Q: A histidine sits in a loop between helices of the target, a transcriptional regulator from Rhizobiaceae. How does the starting minibinder meet it?

Target: MGSVALSPDMASSYAKQMVELESRGNGDQMNALERVGRNVGMTARSLRRLINGETDPSVSLLVRIHKAYLDLCARKAESLMQKIEAEKARFGSEHFEDLSAELQALRAKIDARREGVKN

Starting binder: MSILEFGKKFIKKLAERFGAVEELFDIFEKAVEKVAESGDELSDEIILTLIELLGEFFNEGDYYDIYYEILNQ

In silico complex, binder last:
């Protein structure tokens, strides 16, 4: 097991996931590469090379990628929590009580990790 | 296969693709299991809703790819 938070392999994985999450459908991958690249200070080509494991990123870039990934996860977790509140109205709260509590705890962990990453 | 089984396989395949968010998948697996244990008449519909919500965390293409992978096993 290598370093978890700042390794090149983890940065490649985070970058790949961000591009997939930013893609709006088939054929949008280049646009997603450009959007994510702008967010982390890379061209689309450089980002693709990073995702493919072809580059050796600086520590500064690893940190930017890690923070961008955590920011995206926080936004997605918040969206999930809001949608779950809507489903409580549809199906009743009881089935979602533990899920909501665990998602709030996960969101707090993400927020703590974001505060720990210098930007 | 049961909706519970489908839901657990779906979550497992998402976790294999997106391992960096392991806690999220564990949270949803527990929720699916608890809904199945509840005996609610709507438990299958609730499980499918949970899977759809988790799939929206990821893009729509990954949702359908995984859905058809499971059905073709």
């Amino acid at each position: 097991m290598g370093s978890v938070a700042l390794s090149p392999d983890m940065a490649s994985s985070y970058a790949k996931q961000m591009v997939e999450l930013e893609s709006r459908g088939n054929g949008d991958q280049m646009n997603a590469l450009e959007r994510v690249g702008r967010n982390v200070g890379m061209t689309a080509r450089s980002l693709r090379r990073l995702i493919n494991g072809e580059t050796d990123p600086s520590v500064s870039l690893l940190v930017r990628i890690h923070k961008a990934y955590l920011d995206l996860c926080a936004r997605k977790a918040e969206s999930l929590m809001q949608k779950i509140e809507a489903e409580k109205a549809r199906f009743g709260s009881e089935h979602f009580e533990d899920l909501s509590a665990e998602l709030q705890a996960l969101r707090a962990k993400i927020d703590a990790r974001r505060e720990g990453v210098k930007n | 296969m049961s909706i519970l089984e489908f839901g657990k396989k779906f979550i497992k395949k998402l976790a294999e693709r997106f391992g960096a968010v392991e806690e999220l998948f564990d949270i949803f697996e527990k929720a699916v299991e608890k809904v199945a244990e509840s005996g609610d008449e709507l438990s299958d519909e609730i499980i499918l809703t949970l899977i759809e919500l988790l799939g929206e965390f990821f893009n729509e293409g990954d949702y359908y790819d995984i859905y058809y992978e499971i059905l073709n096993q």

A: That is H95, hydrogen-bonded to binder D40. The binder's second and third helices cover nearby hydrophobic residues, including target L80, F91 and L99, with salt bridges alongside. All structures and binding outcomes here are computed, not measured.

Q: Each trial alters the reference, the best binder so far. Does E45->F strengthen binding?

A: No, predicted binding gets weaker. Both side chains, in the third helix, lie against target F91, but only glutamate pairs with target R90. Losing that salt bridge probably explains the drop.

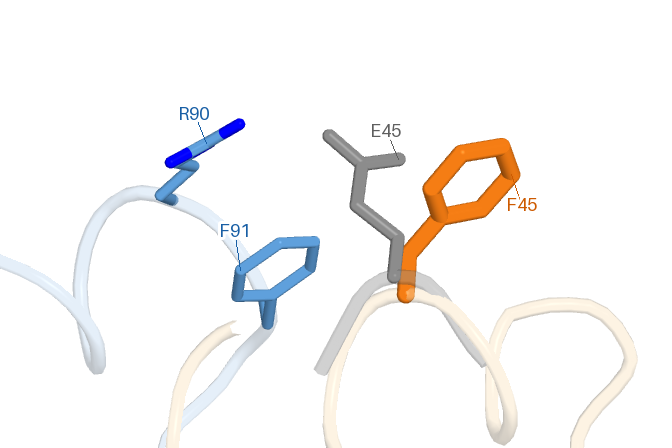
E45->F beside target R90 and F91, with the old side chain gray, the new one orange and target residues blue. Here and below, any dashes link polar atoms that lie close in one sampled model; the text counts only contacts that most of the models share.

Q: How does binding shift with A15->S/G19->P/A20->H?

A: It shifts upward in the prediction, and this becomes the reference. In the loop after the first helix, A20 touched only target Y69; histidine also reaches M10, Y14 and Q17 and hydrogen-bonds to S13. Binder P19 grazes target Q17, while S15 makes no lasting contact. Histidine looks the likeliest contributor, but the substitutions arrive together.

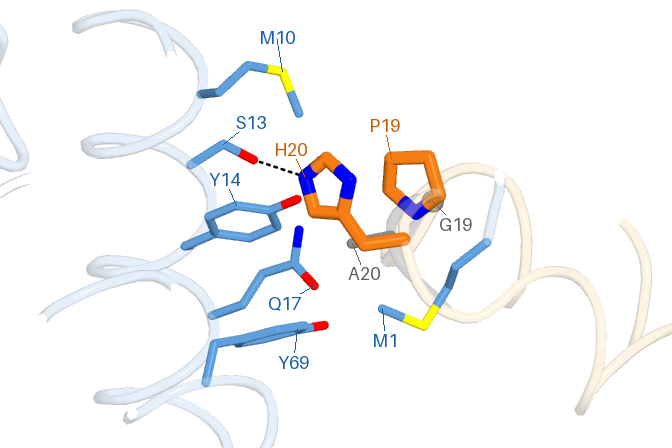
A20->H and G19->P with target M10, S13, Y14, Q17 and Y69.

Q: Would you expect F18->Y/F58->L/N59->S to loosen the hold?

A: Yes, the modelled hold loosens. Binder F18 rested on target Q17 and L21, whereas tyrosine only brushes E20. Leucine at 58 scarcely reaches target L21, and serine loses N59's hydrogen bond to the target's E20 backbone. Binder H20 also leaves target Y69. Any of these losses could matter.

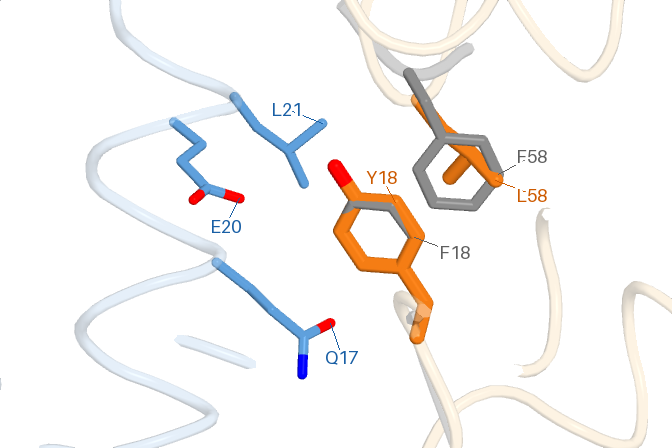
F18->Y and F58->L with target Q17, E20 and L21.

Q: Does H20->K make a weaker binder?

A: Yes, a weaker one is predicted. Lysine keeps target Y14 and Q17 but loses M10, Y69 and the S13 hydrogen bond, and binder F18 slips off Q17. A compact polar ring seems to fit here better than a flexible chain.

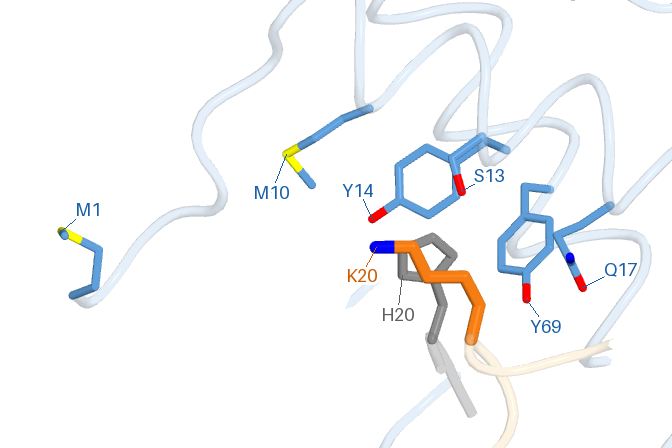
H20->K among target M10, S13, Y14, Q17 and Y69.

Q: Does the L53->R variant bind more tightly than the reference?

A: No, about as tightly in the model, so leucine stays. This third-helix position already touches target K83 and E87. Arginine adds I84 and a salt bridge with E87, but approaches the positive R90, while binder I27 loses target L103. Gains and losses may cancel.

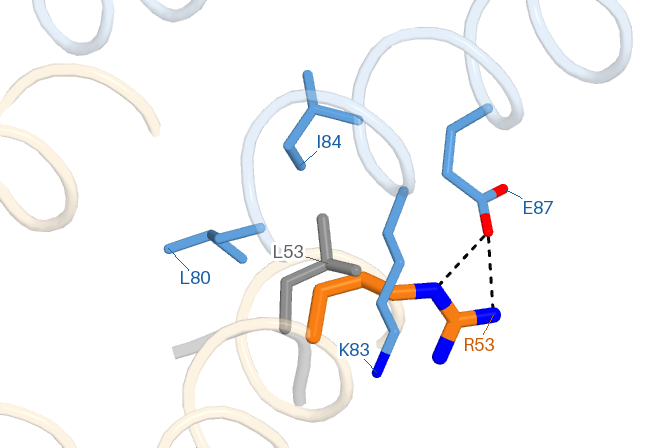
L53->R with target L80, K83, I84 and E87.

Q: Would D62->N be a stronger or weaker candidate?

A: Neither; it is predicted to be equivalent. In the fourth helix, asparagine removes a negative charge near target E20 and hydrogen-bonds to its backbone. That sounds favorable, yet brings no clear gain.

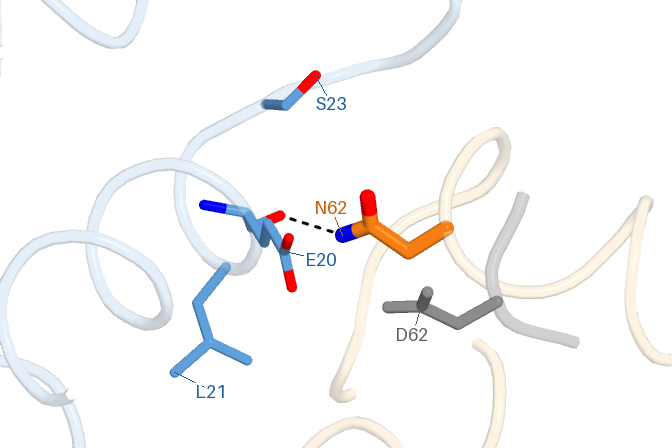
D62->N near target E20, L21 and S23.

Q: Does F18->N strengthen binding?

A: No, computed binding stays about the same. Asparagine gives up target L21 but keeps Q17 and hydrogen-bonds to it, so this loop position apparently needs no aromatic ring.

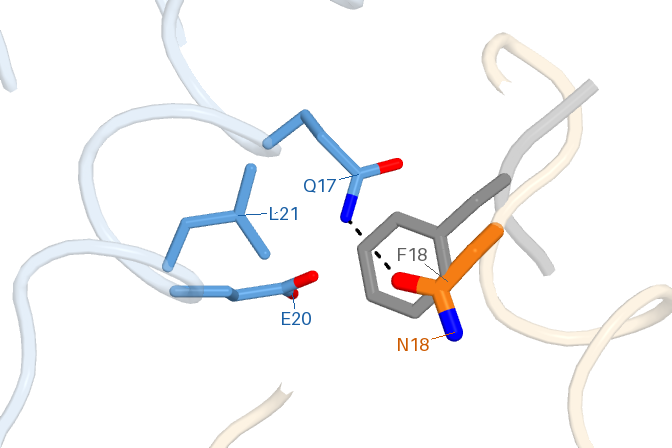
F18->N with target Q17, E20 and L21.

Q: How does binding shift, if at all, with A31->E?

A: The predicted shift is downward. Both residues, in the second helix, touch target L99. Glutamate finds no charged partner, and a carboxylate against leucine is probably costly.

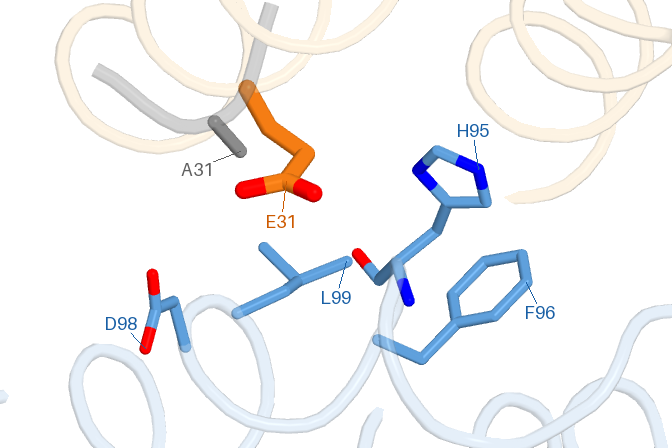
A31->E facing target H95, F96, D98 and L99.

Q: Would V21->Q loosen the hold?

A: No, it is expected to tighten it, and becomes the reference. This loop valine only skimmed target Y69 and C73. The longer, polar glutamine hydrogen-bonds to Y69, plausibly explaining the gain, although binder L53 loses touch with target E87.

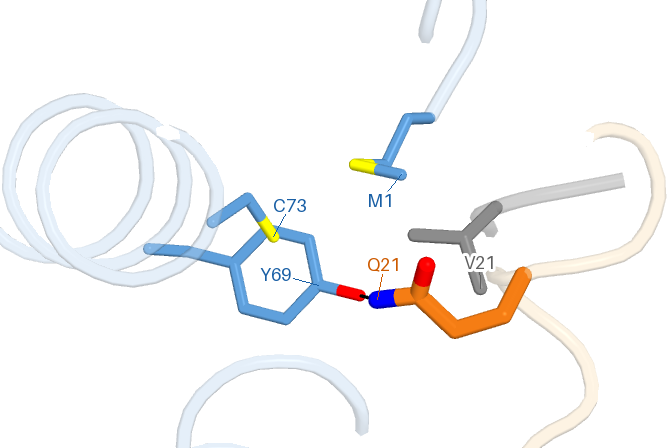
V21->Q beside target Y69 and C73.

Q: Is P19->M a weaker binder?

A: Not weaker, just equivalent in the prediction. Both side chains merely graze target Q17, so methionine's length buys nothing.

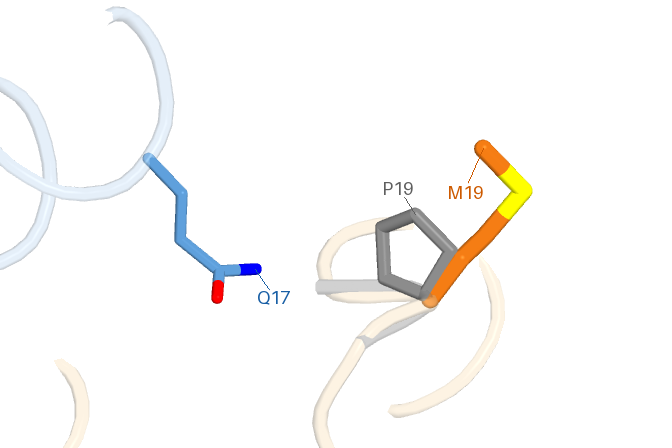
P19->M near target Q17.

Q: Does K30->P bind more tightly?

A: No, just as tightly in the model. The salt bridge to target E102 goes, and binder A31 leaves target L99, while binder E23 gains a bridge to target R113, perhaps compensating. Proline usually strains a helix, so this tolerance deserves caution.

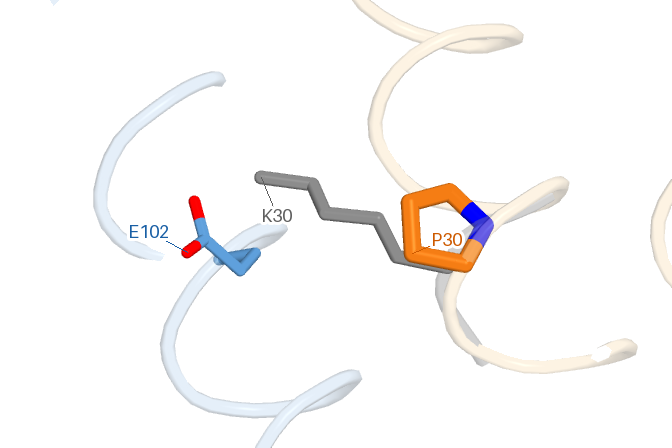
K30->P opposite target E102.

Q: Is R17->T a stronger or weaker candidate?

A: Neither, the prediction suggests. In the first helix, arginine made a backbone hydrogen bond with target Q17; threonine only brushes Q17 and E20. That bond seems dispensable.

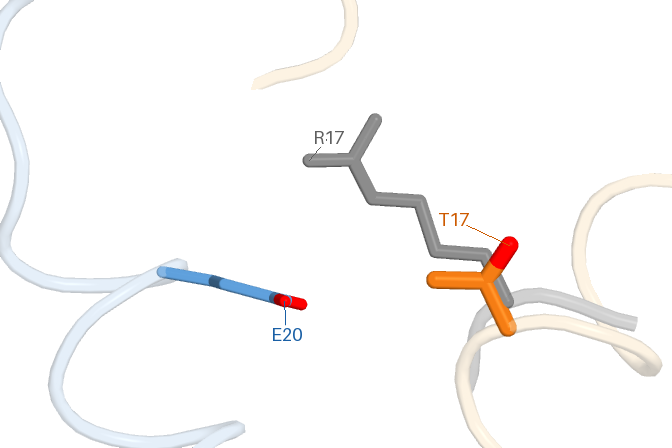
R17->T near target E20.

Q: Does L53->R strengthen binding now that the reference carries Q21?

A: Yes, predicted binding strengthens, and arginine is kept. Leucine here touched only target K83; arginine adds I84, E87 and the E87 salt bridge, though binder I27 loses target L103 and binder H20 packs less against target S13. This time the contact with E87 is wholly new and no close approach to R90 appears, which may explain the different result.

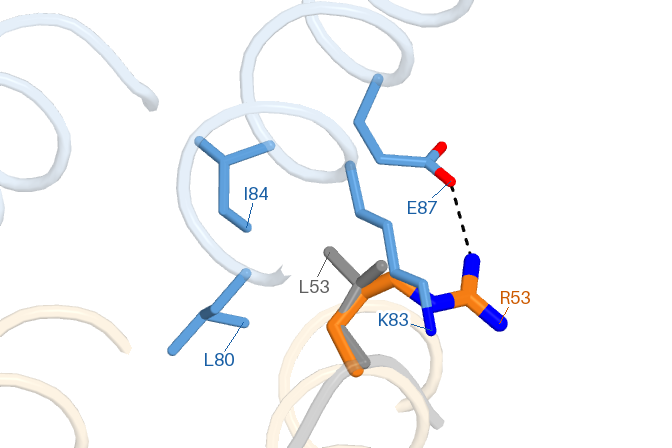
L53->R with target L80, K83, I84 and E87.

Q: How does binding shift with E41->P?

A: It doesn't shift in the model. Neither residue, in the loop before the third helix, holds onto the target. Binder H20 packs against target S13 again, without evident benefit.

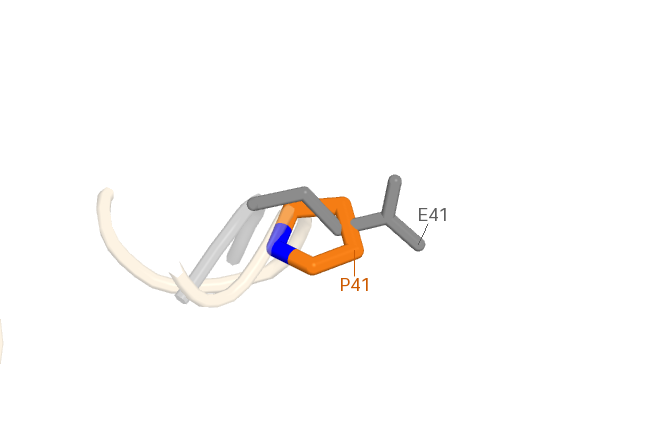
E41->P, with no target residue near enough to draw.

Q: Would L42->R/Y63->F/E69->A loosen the hold?

A: No, the predicted hold is unchanged. Binder L42 skimmed target F91, and arginine hydrogen-bonds to its backbone. The two fourth-helix positions make no lasting target contact before or after.

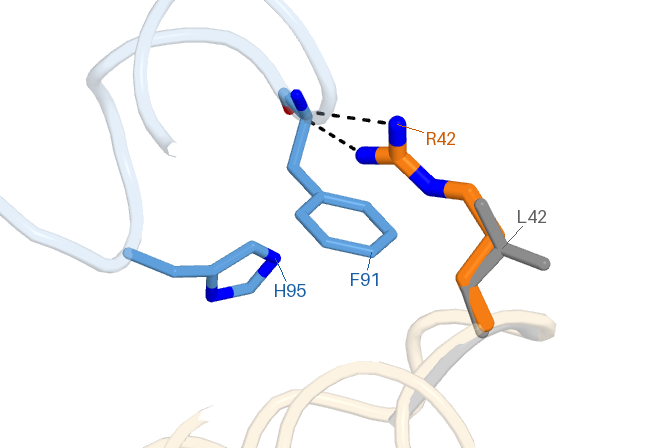
L42->R with target F91 and H95.

Q: Does L42->R alone make a weaker binder?

A: No, an equivalent one is expected. Arginine both lies against target F91 and bonds to its backbone. The contacts don't explain why this brings no gain.

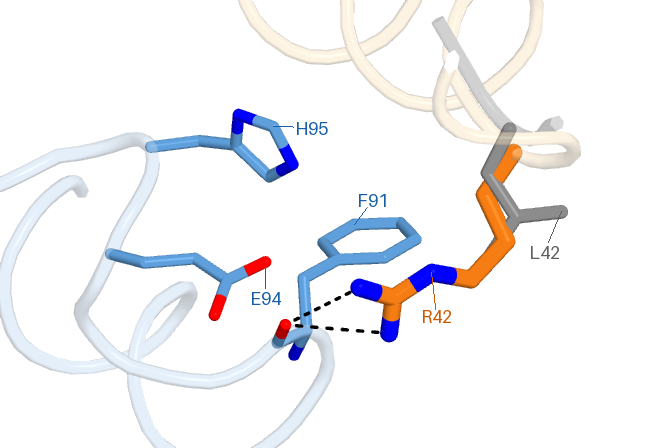
L42->R with target F91, E94 and H95.

Q: Does D62->V bind more tightly?

A: No, about as tightly by prediction. In this reference, neither aspartate nor valine steadily touches the target, consistent with a peripheral position.

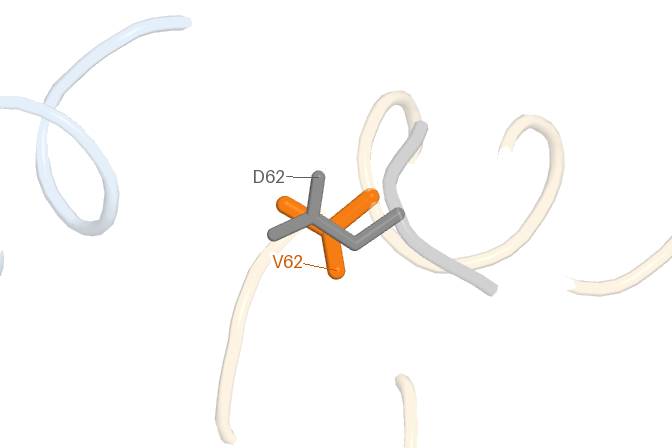
D62->V, with no target residue near enough to draw.

Q: Would P19->N/H20->Q/T49->Y be a stronger or weaker candidate?

A: Far weaker, the model suggests. Binder N19 hydrogen-bonds to target Q17, but Q20 touches only Y14 and Q17, losing M10, S13 and Y69. In the third helix, tyrosine keeps threonine's contacts with target E87 and F91 and adds F96 and a hydrogen bond to K83's backbone, while binder R53 loses its E87 salt bridge. Losing histidine and crowding arginine could both contribute.

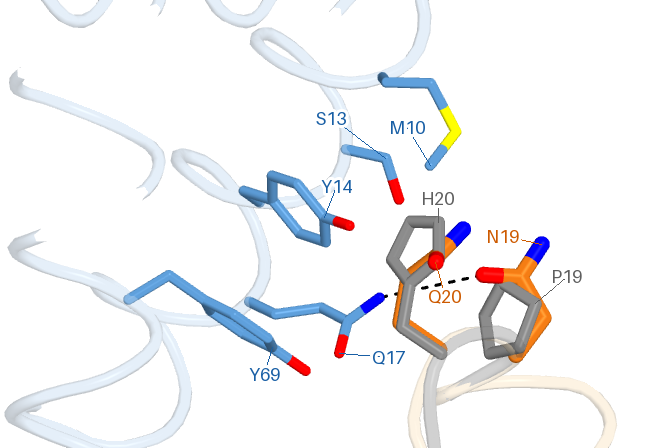
H20->Q and P19->N with target M10, S13, Y14, Q17 and Y69.

Q: Does H20->E/S38->Q/I46->Y strengthen binding?

A: No, predicted binding gets much weaker. Glutamate touches target Y14, Q17 and Y69 but loses M10 and the S13 bond. Glutamine hydrogen-bonds to target H95, which serine only grazed, and tyrosine adds F96 to isoleucine's contacts with F91 and H95. Binder D40, however, stops packing against H95. Histidine's removal is again a suspect, though it isn't isolated.

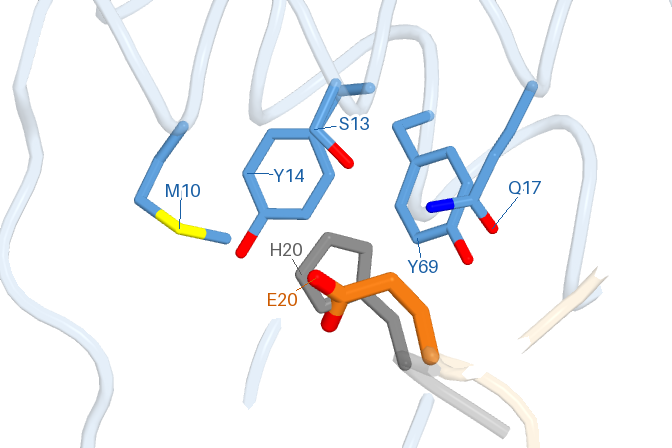
H20->E with target M10, S13, Y14, Q17 and Y69.

Q: Which design is best overall?

A: The one carrying A15->S/G19->P/A20->H/V21->Q/L53->R. It is predicted to bind far better than the start, with a confidently modelled interface.

Its sequence: MSILEFGKKFIKKLSERFPHQEELFDIFEKAVEKVAESGDELSDEIILTLIERLGEFFNEGDYYDIYYEILNQ

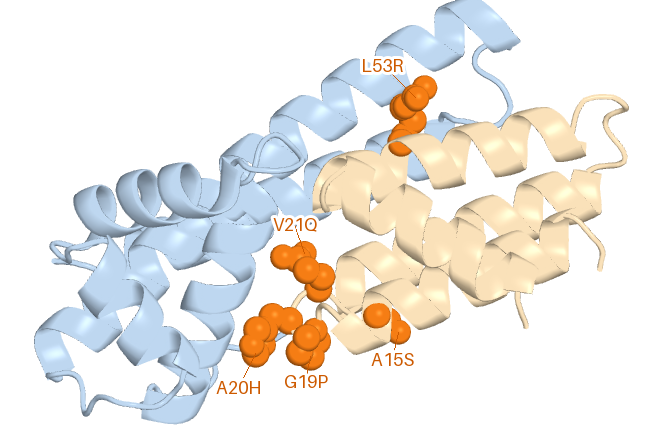
The final complex, target pale blue and binder pale orange, with side chains that differ from the start as orange spheres.

Q: What does this target want from a binder?

A: The predictions favor histidine at binder 20, against target M10, S13, Y14 and Y69, and glutamine at 21, bonding to Y69. They favor glutamate at 45 for target R90 and, with Q21 present, arginine at 53 for target E87.

Binder L24, I27, F28, I46, L50, F57 and F58 supply hydrophobic contacts along target L21, L80, F91, F96, L99 and L106, though none was tested alone. Binder 19, 41, 42 and 62 appear tolerant.

The predictions argue against replacing H20, trading E45's charge for a ring, or putting glutamate at 31, where a small nonpolar residue suits target L99. Tyrosines at 46 and 49 appear only in much poorer combinations, so they warrant caution.